Q: The target is molybdenum cofactor guanylyltransferase from Synechococcales, possibly just one domain of it.

Target sequence: MEPRQQPPAKRQQPLPNPGAWSTDAGLRCCLLSGGASRRMGRDKALLPHPAGGCWLDHSLRQLAALGAPLTLLSGHDSHLSRASQLAASLTVPLELLHEPSPPQGPLIALGRLMHHYPNQLLLLCPVDMPALDLATLRQLLRAASSTDLSQSSQSDSSHRDLSQPSLIHVAHDGSQAQPLLGLYPADGRHRRSLEASLAAGERSLQRWLAVVGSQAVPLPAGPLLNANRPGDLDQFNRGDGS

Starting minibinder: SFEYIVRLPKEGGRARMMVKFTLEDGSIEIVSGDTPEEILARSLPYFRGRPRHLKLLLILVDNYRKIVAAEAAQ

Here is the predicted structure of the unmutated complex.
Amino acid sequence: MEPRQQPPAKRQQPLPNPGAWSTDAGLRCCLLSGGASRRMGRDKALLPHPAGGCWLDHSLRQLAALGAPLTLLSGHDSHLSRASQLAASLTVPLELLHEPSPPQGPLIALGRLMHHYPNQLLLLCPVDMPALDLATLRQLLRAASSTDLSQSSQSDSSHRDLSQPSLIHVAHDGSQAQPLLGLYPADGRHRRSLEASLAAGERSLQRWLAVVGSQAVPLPAGPLLNANRPGDLDQFNRGDGS
Amino acid sequence: SFEYIVRLPKEGGRARMMVKFTLEDGSIEIVSGDTPEEILARSLPYFRGRPRHLKLLLILVDNYRKIVAAEAAQ
Repeated sequence: MEPRQQPPAKRQQPLPNPGAWSTDAGLRCCLLSGGASRRMGRDKALLPHPAGGCWLDHSLRQLAALGAPLTLLSGHDSHLSRASQLAASLTVPLELLHEPSPPQGPLIALGRLMHHYPNQLLLLCPVDMPALDLATLRQLLRAASSTDLSQSSQSDSSHRDLSQPSLIHVAHDGSQAQPLLGLYPADGRHRRSLEASLAAGERSLQRWLAVVGSQAVPLPAGPLLNANRPGDLDQFNRGDGS
Repeated sequence: SFEYIVRLPKEGGRARMMVKFTLEDGSIEIVSGDTPEEILARSLPYFRGRPRHLKLLLILVDNYRKIVAAEAAQ
């Protein structure tokens, strides 16, 4: 007599399927606050912002105003806890993705994001652009949509979702590309290329972008200023007449 | 290699915290809870032996408690 009818009882309860976490193909705004940003003993993301709160707060609020779900990718417990304090006041869902320490660079970070958010359009945004504003973010989104629409309208099988561009678009401040501010489709082609490049030891985001292709989007330099010191924002807060 | 994502509800949405774990063998497990006590209880076994991550989880659950309390006051 073998009582083999006993099912495995625990953990066999209907837990959400991993595939049910997200299958949406829409926009997701991803703030990256990891990395060695403790220059001069200060955490840049937690520096006071002229608009109130800290740099992290400001970036999250600007991205939330786009109306898409948010992810904060960080290896800093203080950034994750701070963002969780804001969740009650945000008008969009917030996800907190813990990054292992030490940070391993932006290409691995992008791979992590594409792994967790397949088939979404990822807007990457670094926390060290504290002057970045909604108008500039919308300018990036508009430029990317126009480029994809132009190329997509040449296609015969054209039920293209206009919210899902096929190209990577990266910000350009007039002097240099800013690839941590950009639109990264997490489609199968990009995910497979990124996984292969990471497995082969590639760690440079710029070199990977050269392999898969990207489109530069000219944007105003002021909002894209990479701030590294407490006083870097003062040039944008001087005189209201400017 | 311990990796997880915490989903917190937005203002005015369904108030349900979720945690997605990537385990050491690469498998995925998702837990959720309708109350702060439920999500803590269901998440806690994954943080065994990880006191720094557990400290962070307790902070995240406390902030979820504030979201739930704010919605109840509406």

A: All structures and outcomes here come from computer predictions, not from experiments.

Q: Consider I5Y with R52Y in the binder. Does the pair raise, lower or preserve binding?

A: It lowers predicted binding sharply, so the start remains the running best. On the binder's first strand, I5 lies against the target's W21, E95, L97 and H116, while Y5 keeps only L97 and H116. On its second helix, Y52 gives up arginine's salt bridge to target D77. The binder also shifts. Tyrosine may be too bulky at position 5, but neither mutation is tested alone.

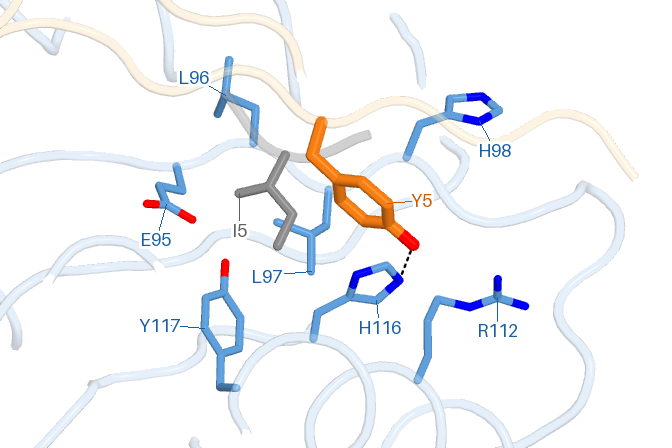
I5Y near target E95, L97 and H116, with the old side chain gray, the new one orange and target residues blue. Only one of the repeated predictions is pictured each time, with dashes for its possible hydrogen bonds; the description keeps to bonds found in a majority of the models.

Q: Is I30V, on the binder's third strand, worth it?

A: Not for binding; no real change is expected. I30 touches target P16, and the smaller valine touches W21 instead. One nonpolar contact seems as good as the other, and I30 stays.

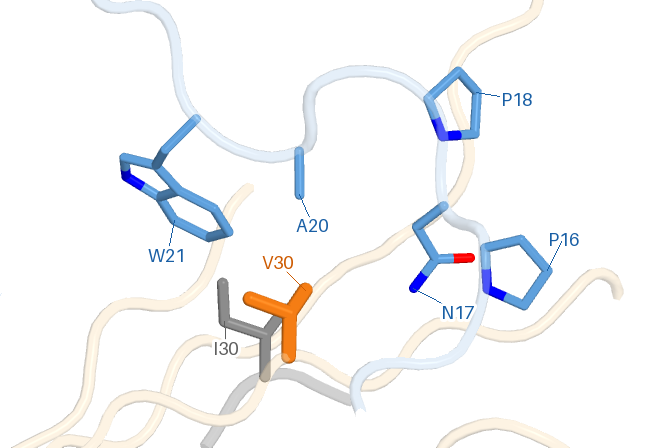
I30V beside target P16 and W21.

Q: What verdict would you give K20R with R52M?

A: Favourable; predicted binding goes up, and this variant becomes the running best. On the binder's second strand, R20 rests against target W21 as lysine does. M52 has no lasting contact, so the D77 salt bridge appears dispensable. Binder N63 gains hydrogen bonds to target S81, while binder H53 leaves target H98. The credit cannot be divided between the mutations.

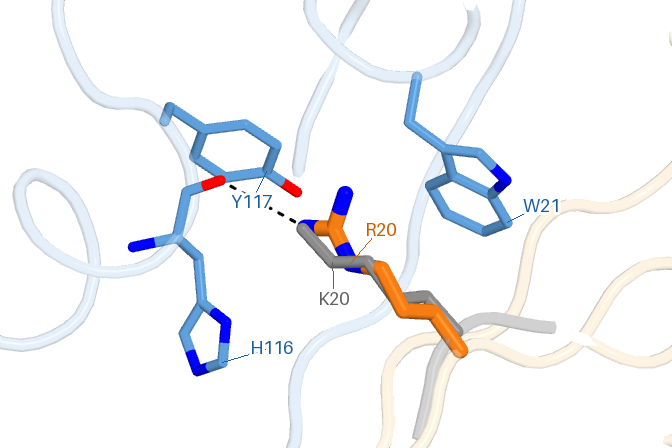
K20R near target W21, H116 and Y117.

Q: Does E3Q reduce the binder's hold on the target?

A: Yes, the modelled hold is reduced, and E3 stays. This first-strand glutamate forms a salt bridge with target R112 and a hydrogen bond with H116. Neutral glutamine keeps the H116 bond but loses the bridge, and binder N63 loses a hydrogen bond to S81. Either loss may contribute.

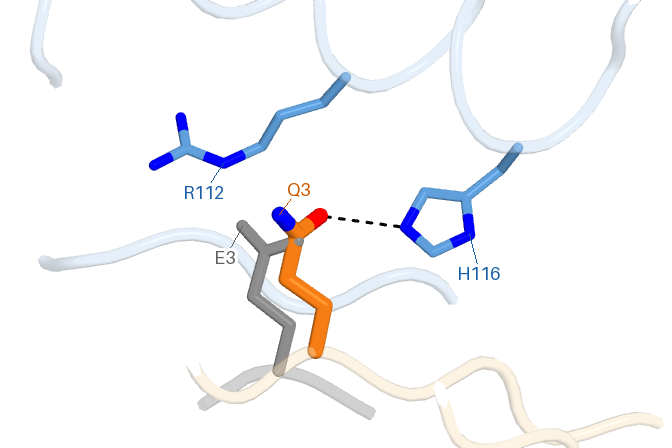
E3Q facing target R112 and H116.

Q: With L8M, is binding tightened or loosened?

A: Tightened, by the look of the prediction, making this the running best. Both residues pair their backbone with target L94 and touch A87 and L96. Methionine drops the S84 contact in this model, while binder E3 settles against H116. The flexible side chain may fit better, though the contacts offer no clear explanation.

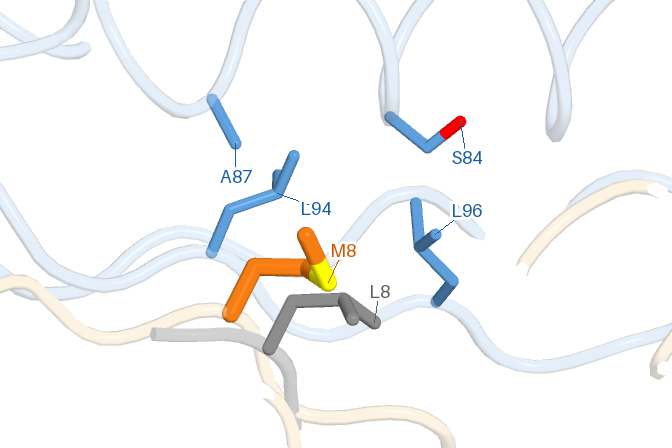
L8M among target S84, A87, L94 and L96.

Q: Does I67V make a better or a worse binder?

A: Neither; it is predicted to stay comparable, and I67 is kept. Both side chains reach from the binder's second helix to target A88, so isoleucine's extra carbon apparently adds little.

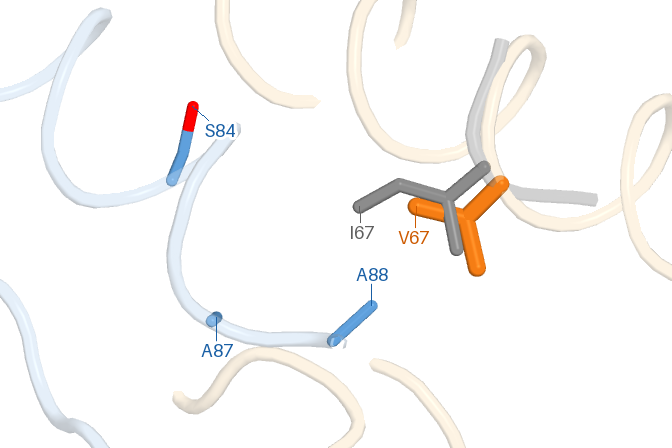
I67V near target A87 and A88.

Q: Consider M8L with P45R. What happens to binding?

A: It is predicted to fall steeply, and the pair is dropped. Leucine keeps the backbone bond to target L94 and touches S84 in place of L96. In the binder's first helix, P45 touches target P7, whereas arginine finds no stable partner. Undoing the helpful L8M probably costs something, and P45R may add to that.

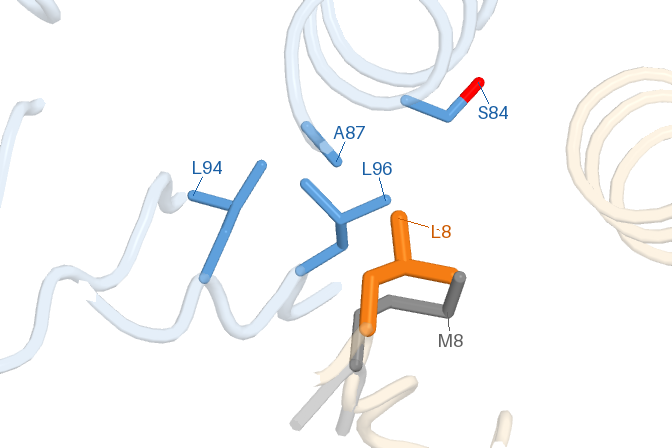
M8L among target S84, A87, L94 and L96.

Q: Is E3R worth making?

A: Probably not; a large fall in binding is predicted, so E3 stays. Arginine lies against target H115 and H116 but loses the R112 salt bridge and the H116 hydrogen bond. A positive charge near R112 is plausibly worse than a neutral group.

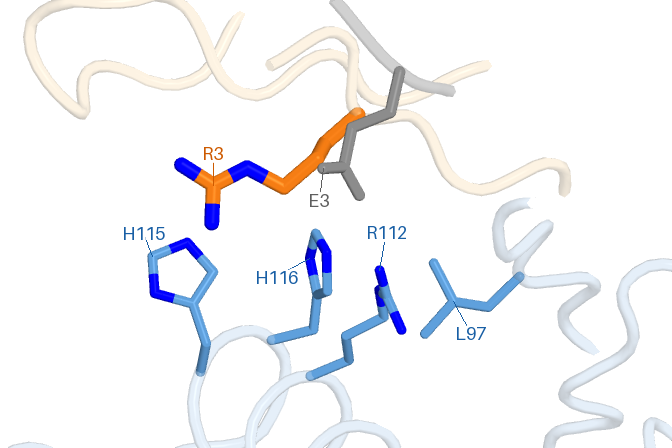
E3R near target R112, H115 and H116.

Q: What is the verdict on R7D?

A: Strongly unfavourable; computed binding goes down, and R7 is kept. This first-strand arginine lies against target W21 and forms a salt bridge with E95. Aspartate loses both and puts a negative charge beside E95, which likely repels it. The binder shifts, and its R20 leaves W21 and H116 to pair with E95, without rescuing the variant.

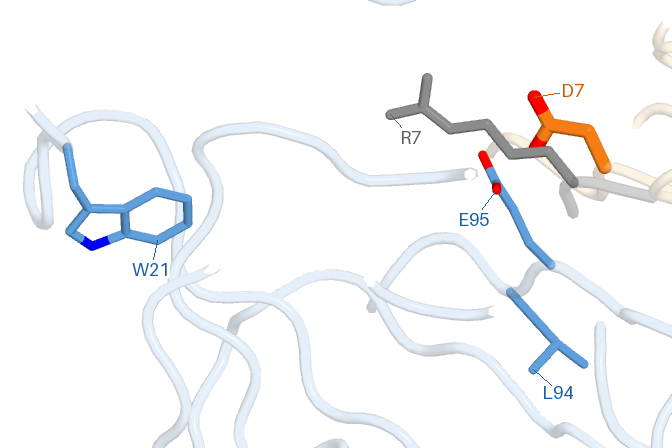
R7D beside target W21 and E95.

Q: Does P9F weaken the hold?

A: No, the predicted hold becomes firmer, and this is now the running best. Proline makes no consistent contact from the binder's first strand, whereas phenylalanine lies against target P93. As the binder shifts, its R7 also reaches P93, though R20 loses its bond to the H116 backbone. Aromatic rings often stack well on proline, which may explain the gain.

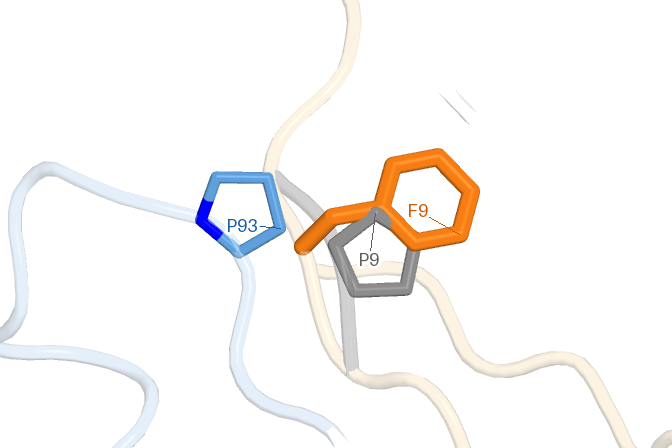
P9F next to target P93.

Q: Does V6R tighten or loosen binding?

A: It loosens it greatly in the prediction, and V6 stays. Valine touches target L96 and pairs with its backbone, helping join the binder's strand to the target's. With arginine, no reliable placement of the binder emerges, so its contacts are unknown. A long, charged side chain probably fits this nonpolar spot poorly.

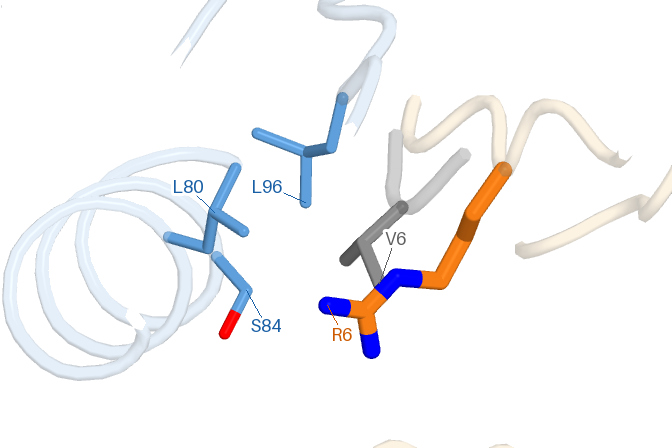
V6R near target L80, S84 and L96.

Q: Is the binder better or worse with E3G?

A: Neither, according to the prediction, and E3 is retained. Glycine loses the contacts with target R112 and H116, and the binder shifts. The salt bridge therefore seems not to be essential, at least with M8 and F9 present. The contacts do not explain why glycine is tolerated when glutamine is not.

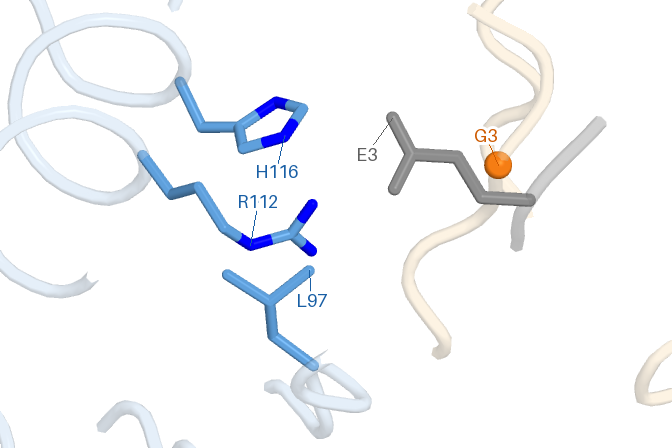
E3G near target R112 and H116.

Q: Consider N63S. Does it raise, lower or preserve binding?

A: It preserves predicted binding, and N63 stays. From the second helix, asparagine hydrogen-bonds to target S81 and S84 and touches Q85. Serine holds only S84, but the binder moves and its L60 meets target L80, perhaps compensating.

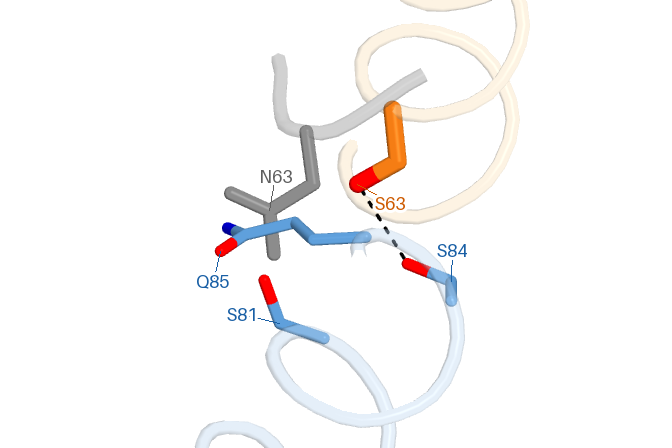
N63S facing target S81, S84 and Q85.

Q: Is L60R worthwhile?

A: Probably not; binding is predicted to drop heavily, so L60 stays. Leucine reaches from the second helix to target L96. Arginine trades that for L80 and a salt bridge with D77, while the binder shifts and its L56 loses both those residues. The bridge seems a poor exchange for nonpolar packing.

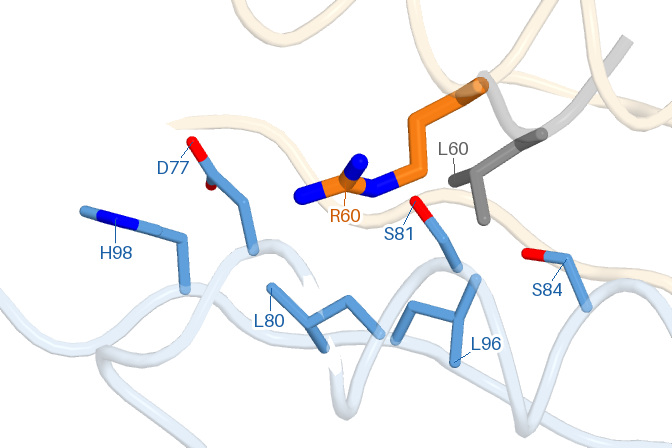
L60R among target D77, L80 and L96.

Q: How would you judge R20M with L56F?

A: Unfavourable; predicted binding goes down, and neither is kept. M20 loses arginine's contacts with target W21 and H116, only grazing E95. On the second helix, L56 touches target D77, L80 and H98, but F56 keeps only H98. The binder shifts, its V6 and R7 lose some packing, and its K55 gains a salt bridge to D77. Either mutation could be responsible.

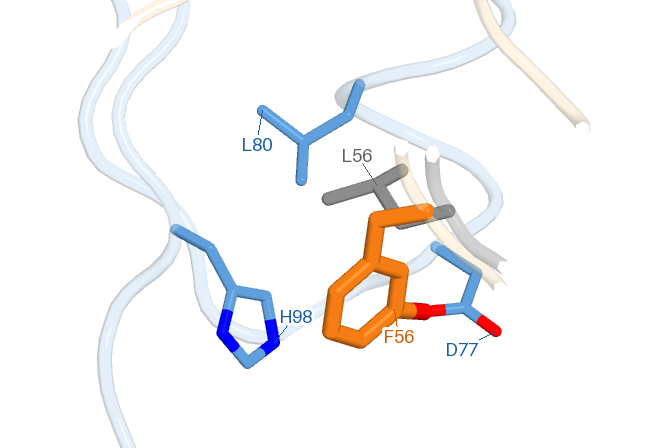
L56F near target D77, L80 and H98.

Q: Does L60Q reduce the hold?

A: Yes, the computed hold is reduced, though less than with arginine, and leucine stays. Glutamine still touches target L96 and adds a hydrogen bond to S84, but the binder shifts and its M8 loses the S84 contact it has in the running best. Again, a polar group seems ill suited here.

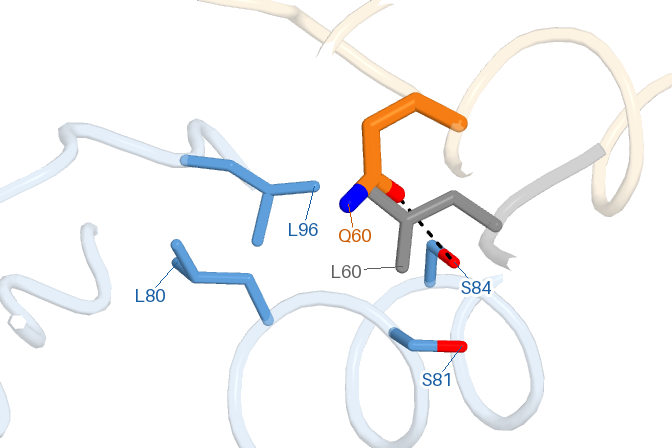
L60Q near target S84 and L96.

Q: With I67Y, is binding tighter or looser?

A: Seemingly neither in the model, so I67 stays. Tyrosine touches target A88 as isoleucine does, although the binder shifts and its K10 loses contact with A88. Together with valine, this suggests a position tolerant of size.

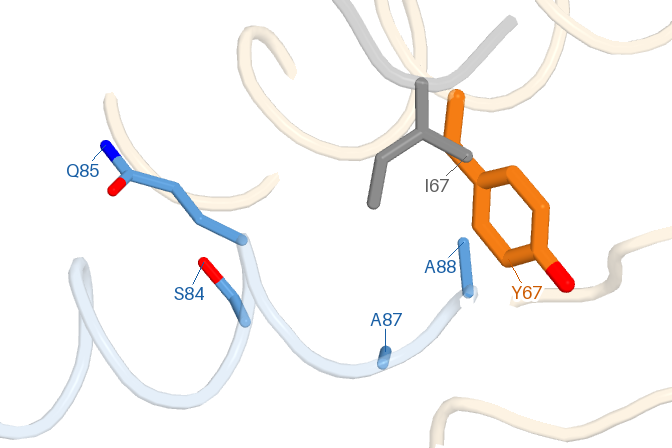
I67Y near target Q85 and A88.

Q: Does L60F give a better or a worse binder?

A: Neither; predicted binding stays comparable, and L60 is kept. Phenylalanine retains target L96 and also reaches L80 and S84. Nonpolar character appears to matter more here than extra contact.

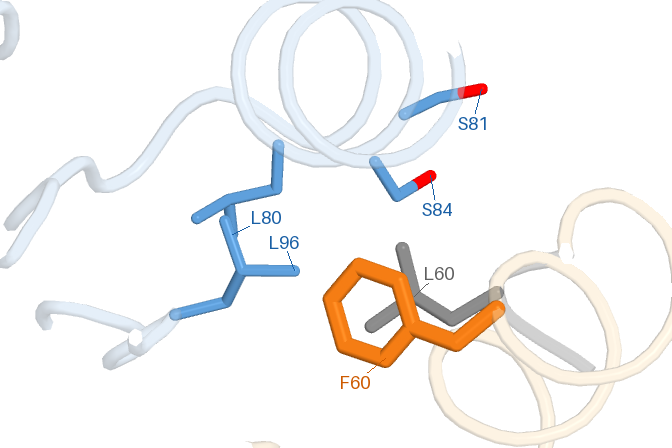
L60F among target L80, S84 and L96.

Q: Which design is best overall?

A: The one carrying L8M, P9F, K20R and R52M. It is predicted to bind far better than the start, with a confidently modelled interface.

Final sequence: SFEYIVRMFKEGGRARMMVRFTLEDGSIEIVSGDTPEEILARSLPYFRGRPMHLKLLLILVDNYRKIVAAEAAQ

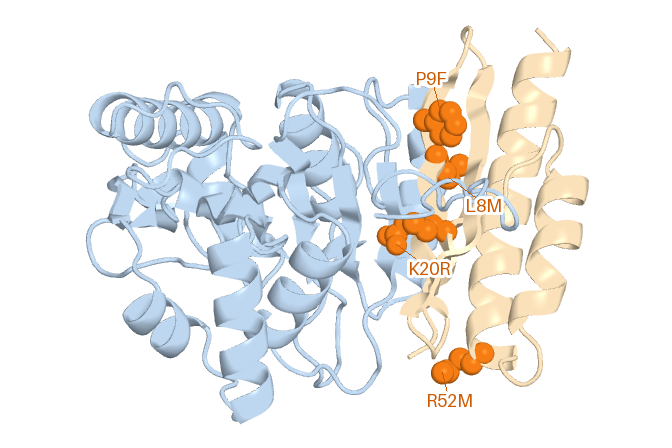
The final complex, with the target pale blue, the binder pale orange and side chains that differ from the start as orange spheres.

Q: What does this target want from a binder?

A: The predictions favor a strand that pairs with the target's backbone at L94 and L96. Along it, they favor compact nonpolar residues at binder positions 5 and 6, arginine at 7 facing target E95, methionine at 8, and an aromatic ring at 9 against target P93. Glutamate at 3 suits target R112, though glycine is tolerated.

On the binder's second helix, they favor leucine or phenylalanine at 60 against target L96, accept asparagine or serine at 63, and allow varied sizes at 67. R20, M52 and L56 belong to the best design, but their mutations come only in pairs, as does that of I5.

The predictions argue against arginine or glutamine at 3 and 60, arginine at 6, and aspartate at 7. A new salt bridge or hydrogen bond does not appear to repay disturbed nonpolar packing.